# Mutating a minibinder against a Tissierellia XRE-family regulator

The target is a DNA-binding transcriptional regulator with an XRE-family HTH domain, from Tissierellia.

Target sequence: MSTLSNRIRELRTEKELTQEEFGKLFGIVKSTVSLYESGKSAPDDEIKKKIAKYFNVSLDYLMGVSDVKNPYINDKDLDEVDKFLLELKKEAEKEGLEFDETSPQELIETYKLLKEFKKRTKGD

Starting binder: SMLREIYRILLNVVYNLVKYLKEVMLKVLKEGKEKGIEIVKAIQEFLKEIKKDYEETKKEVEEEEKQ

Here is the predicted structure of the unmutated complex.
Amino acid sequence: MSTLSNRIRELRTEKELTQEEFGKLFGIVKSTVSLYESGKSAPDDEIKKKIAKYFNVSLDYLMGVSDVKNPYINDKDLDEVDKFLLELKKEAEKEGLEFDETSPQELIETYKLLKEFKKRTKGD
Amino acid sequence: SMLREIYRILLNVVYNLVKYLKEVMLKVLKEGKEKGIEIVKAIQEFLKEIKKDYEETKKEVEEEEKQ
């Protein structure tokens, strides 16, 4: 049994999908899914990409190159970003500020200029 | 004071920049492309830097106002 075969079965069963339901997601019949999971046949690259995308795993994980199932940002990291945004909003209320919409390019340039300006005034 | 005016500008810029960067990360995560992993990590590092710089400036303003 290949790592690919085992990870296909594992991903399918984690989502509580039958082989038929799994096949419908990717346009393949139940018998083909069974061959993939037994290692008797392998999906082509397009089907591999669709599987990885649907289950939110890297292709490297699916192929056994990596043991990390999801190398993306976790929920805790997103919560920290949301907490920071809330803090900034509260501080703006204390300052009597209303946030403008500014282009992303202008925001990055303005941020860099503020850092440089602050650095030069302290570095004297 | 000049430091307080810098803080007020920074507050607006940082809020909008962090909000934008979060939206970019969410779009990259939704697409699920392998190259997106490096983009998300780079954004996370930038967010850490932004937060550190903001907190330092906020602390400096608070110390200035106590004097």

All structures and outcomes here are computed predictions, and none has been verified by measurement.

## Helix 1 and its partner helix

Met25Val + Lys30Val makes the modelled interaction stronger than the starting binder's, and this variant becomes the reference. Binder Lys30, late in helix 1, has no stable partner, whereas valine rests against target Lys53, perhaps suiting the hydrocarbon part of that side chain. Binder Val25 only grazes target Ile73, while binder Leu29 moves from Ile73 to target Asn56 and Val57. Neither mutation can be credited alone.

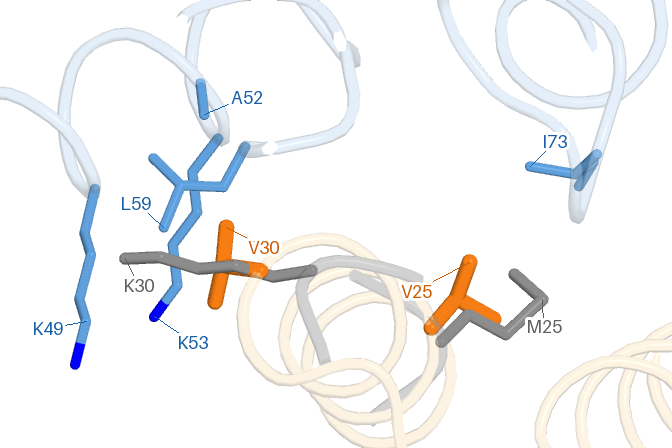
Lys30Val and Met25Val, with the old binder laid onto the new pose, old side chains in gray, new ones in orange, and target residues including Lys49, Lys53 and Ile73 in blue. In every panel, a dashed line is a polar contact in that particular model; the text counts only contacts that most of the models share.

With Tyr15Pro + Ile50Val, the modelled interaction gets much weaker. The variant cannot be placed reliably, so its contacts are unknown. In the reference, binder Tyr15 covers target Leu85, Leu88 and Phe99, and binder Ile50 meets target Tyr111. Proline probably disrupts helix 1 as well as removing the ring.

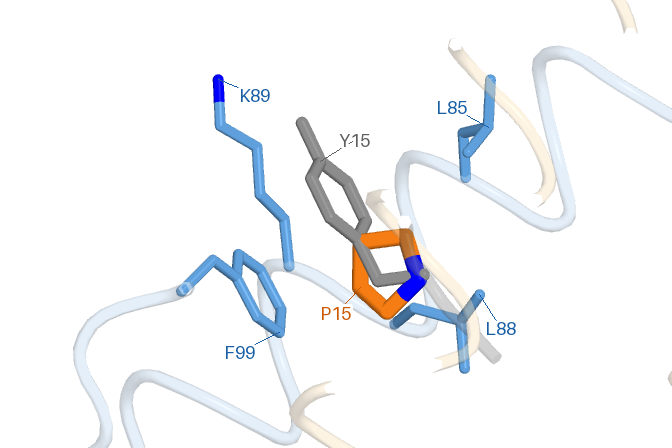
Tyr15Pro laid onto the earlier pose, beside target Leu85, Leu88, Lys89 and Phe99.

## Along helix 2

Leu47Ala + Lys58Tyr weakens the modelled interaction. Binder Lys58 forms salt bridges with target Glu87 and Glu91, while tyrosine only brushes Glu91, so lost charge pairing is a likely cause. Alanine also gives up a marginal contact with target Val81.

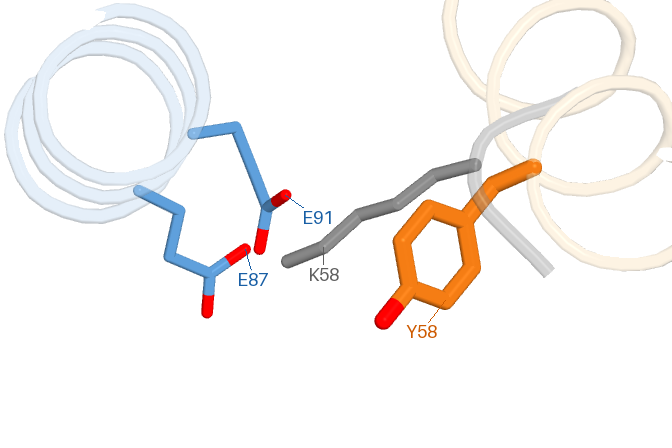
Lys58Tyr beside target Glu87 and Glu91.

Ile37Leu + Lys51Arg leaves the modelled interaction about the same, and the reference stays. Leucine keeps the contact with target Tyr72. Arginine stays against target Phe84 and adds a salt bridge to Glu87, without evident benefit.

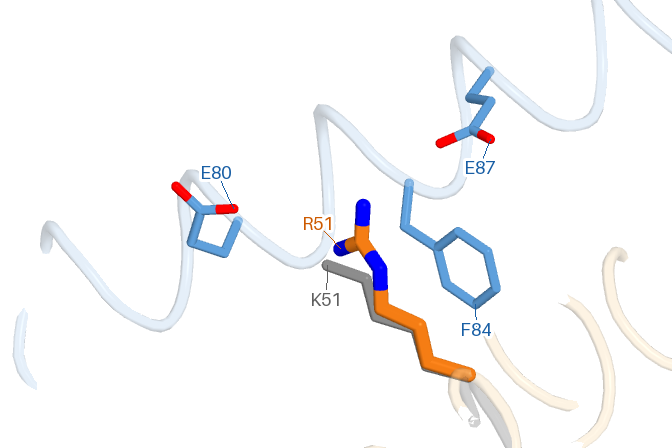
Lys51Arg with target Glu80, Phe84 and Glu87.

For Ile50Gly + Tyr54Met, the modelled interaction is weaker. Glycine hardly reaches target Tyr111, and methionine keeps target Leu88 but loses Phe84. Both mutations take cover away from aromatic target residues, and glycine may also loosen helix 2.

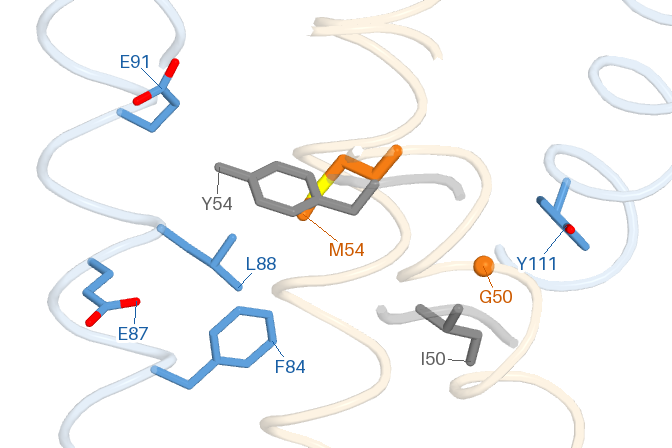
Tyr54Met and Ile50Gly near target Phe84, Leu88 and Tyr111.

## The middle of the helices and the loop end

Val14Ala + Asn16Leu strengthens the modelled interaction, and both mutations carry forward. Binder residue 16 trades a hydrogen bond to the target Asp100 backbone for contact with target Phe99, while keeping Leu107. Leucine plausibly suits that nonpolar patch better. Binder Ala14 retains target Leu88 and releases Phe84, which binder Ile50 now reaches.

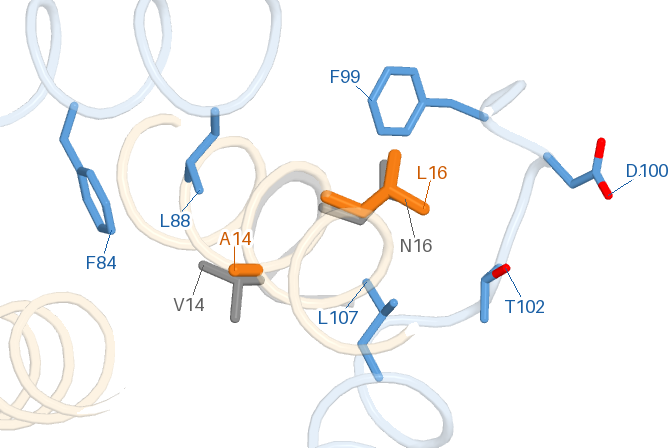
Asn16Leu and Val14Ala among target Phe84, Leu88, Phe99 and Leu107.

Lys27Glu + Lys33Gly + Asp53Asn gives a stronger modelled interaction and becomes the reference. Neither binder lysine has a lasting target contact. In their place, Glu27 forms a salt bridge with target Lys53, and the backbone of loop residue Gly33 hydrogen-bonds to target Tyr72. Binder Asn53 keeps the hydrogen bond to target Tyr111 and exchanges a salt bridge with Lys115 for a hydrogen bond to Lys118. Any of these could contribute.

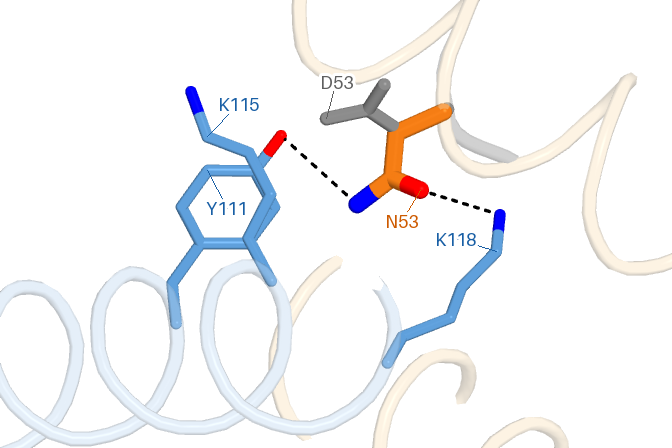
Asp53Asn with target Tyr111, Lys115 and Lys118.

Under Tyr20Ser + Val30Lys, the modelled interaction becomes far weaker. Serine loses the tyrosine's contact with target Pro104 and only skims Leu107. The restored binder Lys30 loses valine's contacts with target Lys49 and Lys53, whose positive charges may repel it.

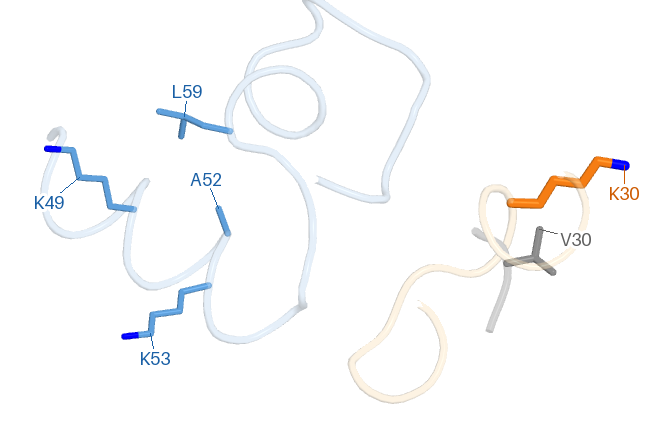
Val30Lys near target Lys49, Ala52, Lys53 and Leu59.

Tyr15Ile + Glu27Asp + Gln44Arg yields a weaker modelled interaction. The contacts do not readily explain this. Isoleucine touches the same target residues as tyrosine, aspartate still pairs with target Lys53, and arginine turns a hydrogen bond with target Asp77 into a salt bridge.

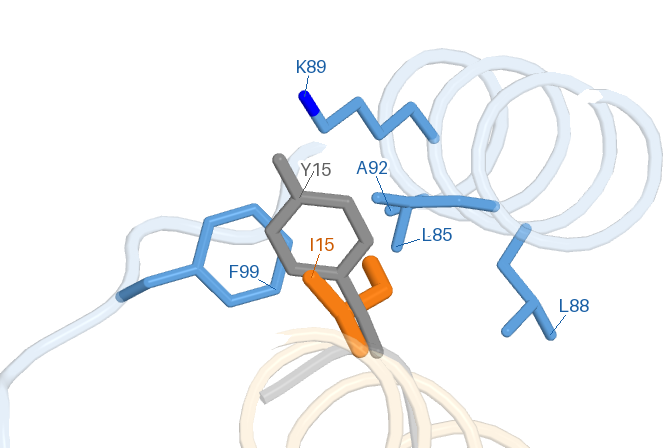
Tyr15Ile among target Leu85, Leu88, Lys89 and Phe99.

Tyr7Met + Val30Leu + Ile50Arg weakens the modelled interaction sharply. No reliable binding geometry emerges. In the reference, binder Tyr7 hydrogen-bonds to target Glu91, Val30 meets target Lys49 and Lys53, and Ile50 lies against target Phe84 and Tyr111. Burying arginine's charge there could be costly, but its effect is not isolated.

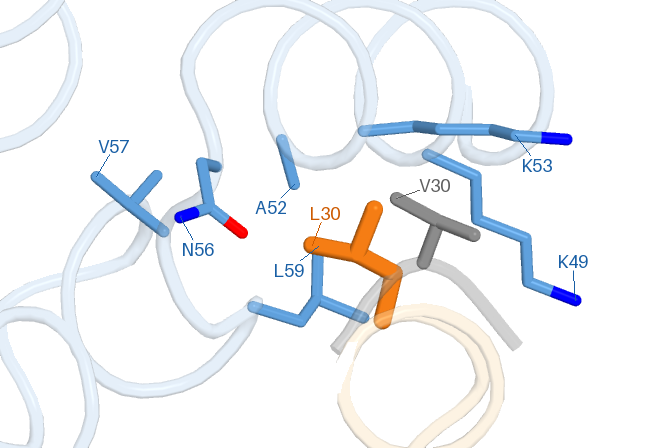
Val30Leu near target Lys49, Lys53, Asn56 and Leu59.

## Both ends of the interface

After Leu16Tyr + Glu60Tyr, the modelled interaction is essentially unchanged, and neither mutation is kept. Binder Tyr16 retains leucine's partners and extends to target Asp100 and Glu101. Binder Tyr60 leans on target Lys118 but forfeits the salt bridges to Lys118 and Lys122. Gain and loss may cancel.

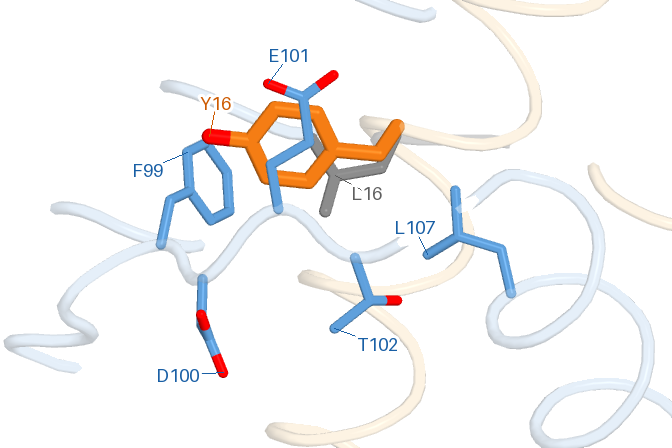
Leu16Tyr with target Phe99, Asp100, Glu101 and Leu107.

Tyr7Leu + Arg8Met makes little difference to the modelled interaction, so the reference stands. Leucine drops the hydrogen bond to target Glu91. Methionine still touches target Glu95, without arginine's salt bridge or backbone hydrogen bond. These polar contacts early in helix 1 appear dispensable.

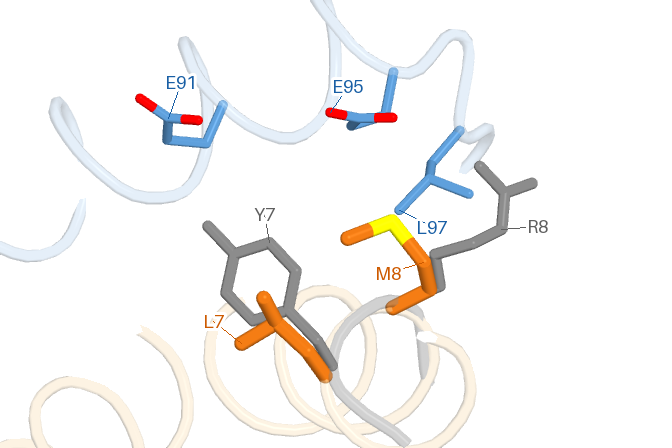
Arg8Met and Tyr7Leu beside target Glu91, Glu95 and Leu97.

With Leu26Lys + Leu29Lys + Tyr54Leu, the modelled interaction is far weaker. In the reference, binder Leu26 meets target Lys53, and binder Leu29 lies along target Asn56 to Ser58, with a backbone hydrogen bond to Leu59. The lysines make only glancing contacts elsewhere, suggesting that this patch disfavors positive charge. Binder Leu54 also loses target Phe84 and Glu87 and scarcely reaches Leu88.

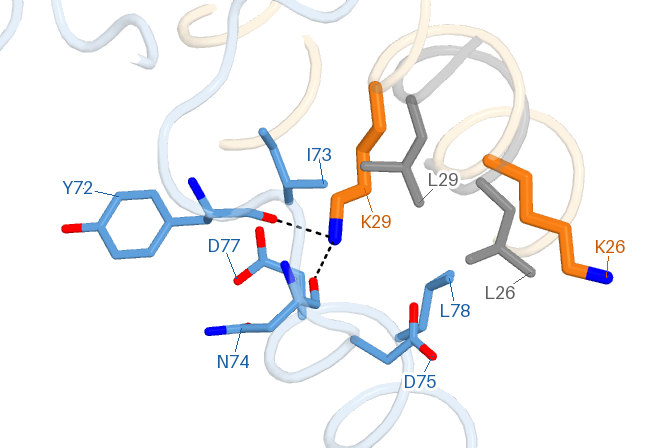
Leu29Lys and Leu26Lys, with the old binder laid onto the new pose, near target Tyr72, Ile73, Asp77 and Leu78.

Leu11Tyr + Glu60Ala makes the modelled interaction weaker. Binder Leu11 fits against target Glu91, Glu95 and Leu97, while tyrosine keeps only Glu91. Alanine loses the salt bridges to target Lys118 and Lys122. The Glu60Tyr variant loses them too without net cost, which tentatively implicates the bulkier residue at position 11.

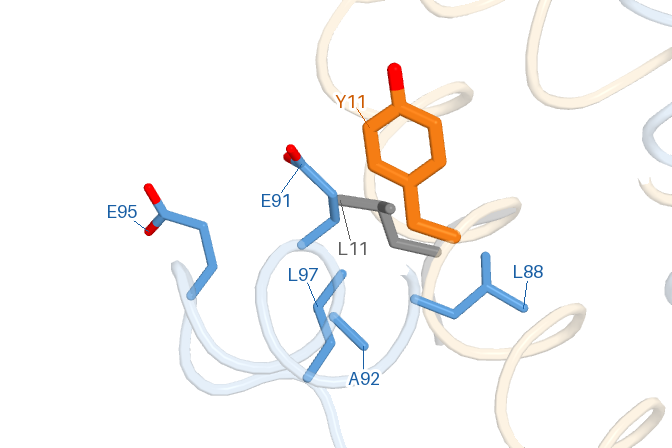
Leu11Tyr among target Leu88, Glu91, Glu95 and Leu97.

Arg8Lys + Val30Lys weakens the modelled interaction. Binder Lys8 stays against target Glu95 and Leu97 but lacks arginine's polar bonds. Binder Lys30 again finds no stable partner, and its neighbors Leu26 and Glu27 both lose target Lys53.

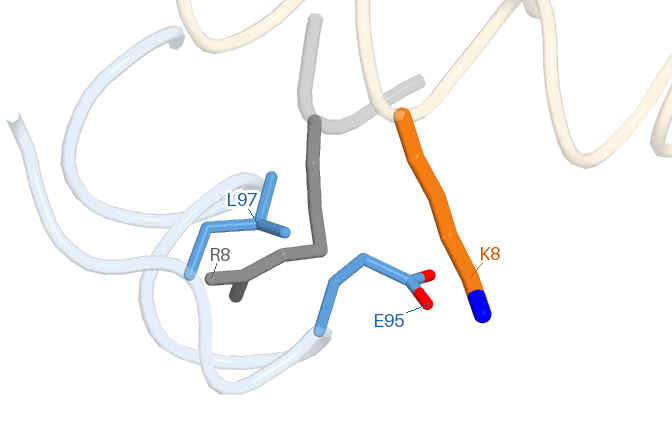
Arg8Lys beside target Glu95 and Leu97.

Ile6Met + Arg8Lys holds the modelled interaction about level and is not adopted. Methionine keeps target Phe117 and Lys118 but loses Leu114, and binder Lys8 behaves as before. Since Arg8Lys is tolerated here, Val30Lys is the likelier cause of the preceding variant's decline.

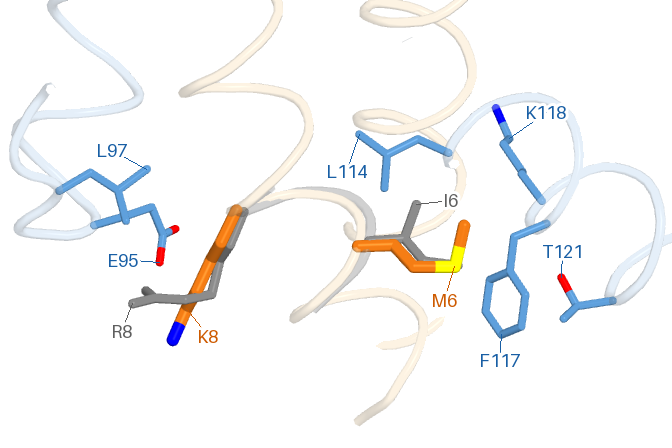
Ile6Met and Arg8Lys near target Glu95, Leu97, Leu114, Phe117 and Lys118.

## The whole interface

The best design carries Val14Ala + Asn16Leu + Met25Val + Lys27Glu + Lys30Val + Lys33Gly + Asp53Asn. Its modelled interaction is much stronger than the starting binder's, and its interface is predicted with confidence.

Final binder: SMLREIYRILLNVAYLLVKYLKEVVLEVLVEGGEKGIEIVKAIQEFLKEIKKNYEETKKEVEEEEKQ

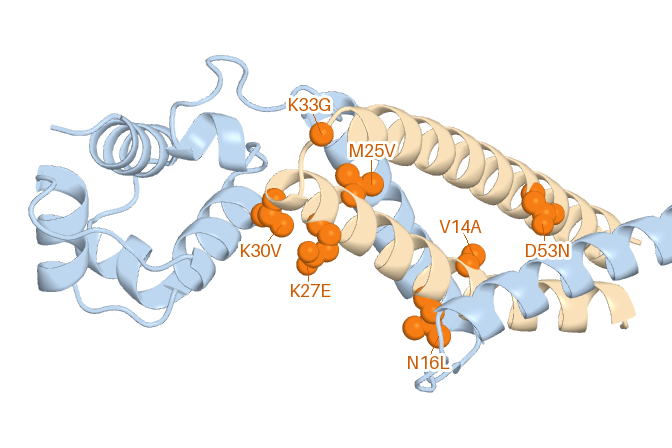
The final complex, with the target in pale blue, the binder in pale orange and side chains that differ from the start as orange spheres.

The predictions favor a nonpolar center on the binder: Tyr15 and Leu16 around target Leu85, Leu88, Phe99 and Leu107, with Ile50 and Tyr54 covering target Phe84, Leu88 and Tyr111. Leucine appears preferable to tyrosine at binder position 11, and alanine suffices at 14.

Near the loop, they favor nonpolar binder residues at 26, 29 and 30, with Glu27 facing target Lys53 and Gly33 beside target Tyr72. Binder Lys58, opposite target Glu87 and Glu91, seems worth keeping, as may Tyr20 against target Pro104. Binder positions 6, 7, 8, 37 and 51 tolerate some substitution.

The predictions argue against lysine near target Lys49 and Lys53, proline or glycine within the helices, a smaller or charged residue at binder position 50, and removing the rings at 15 and 54. Every variant combines mutations, so these preferences for individual positions remain inferences.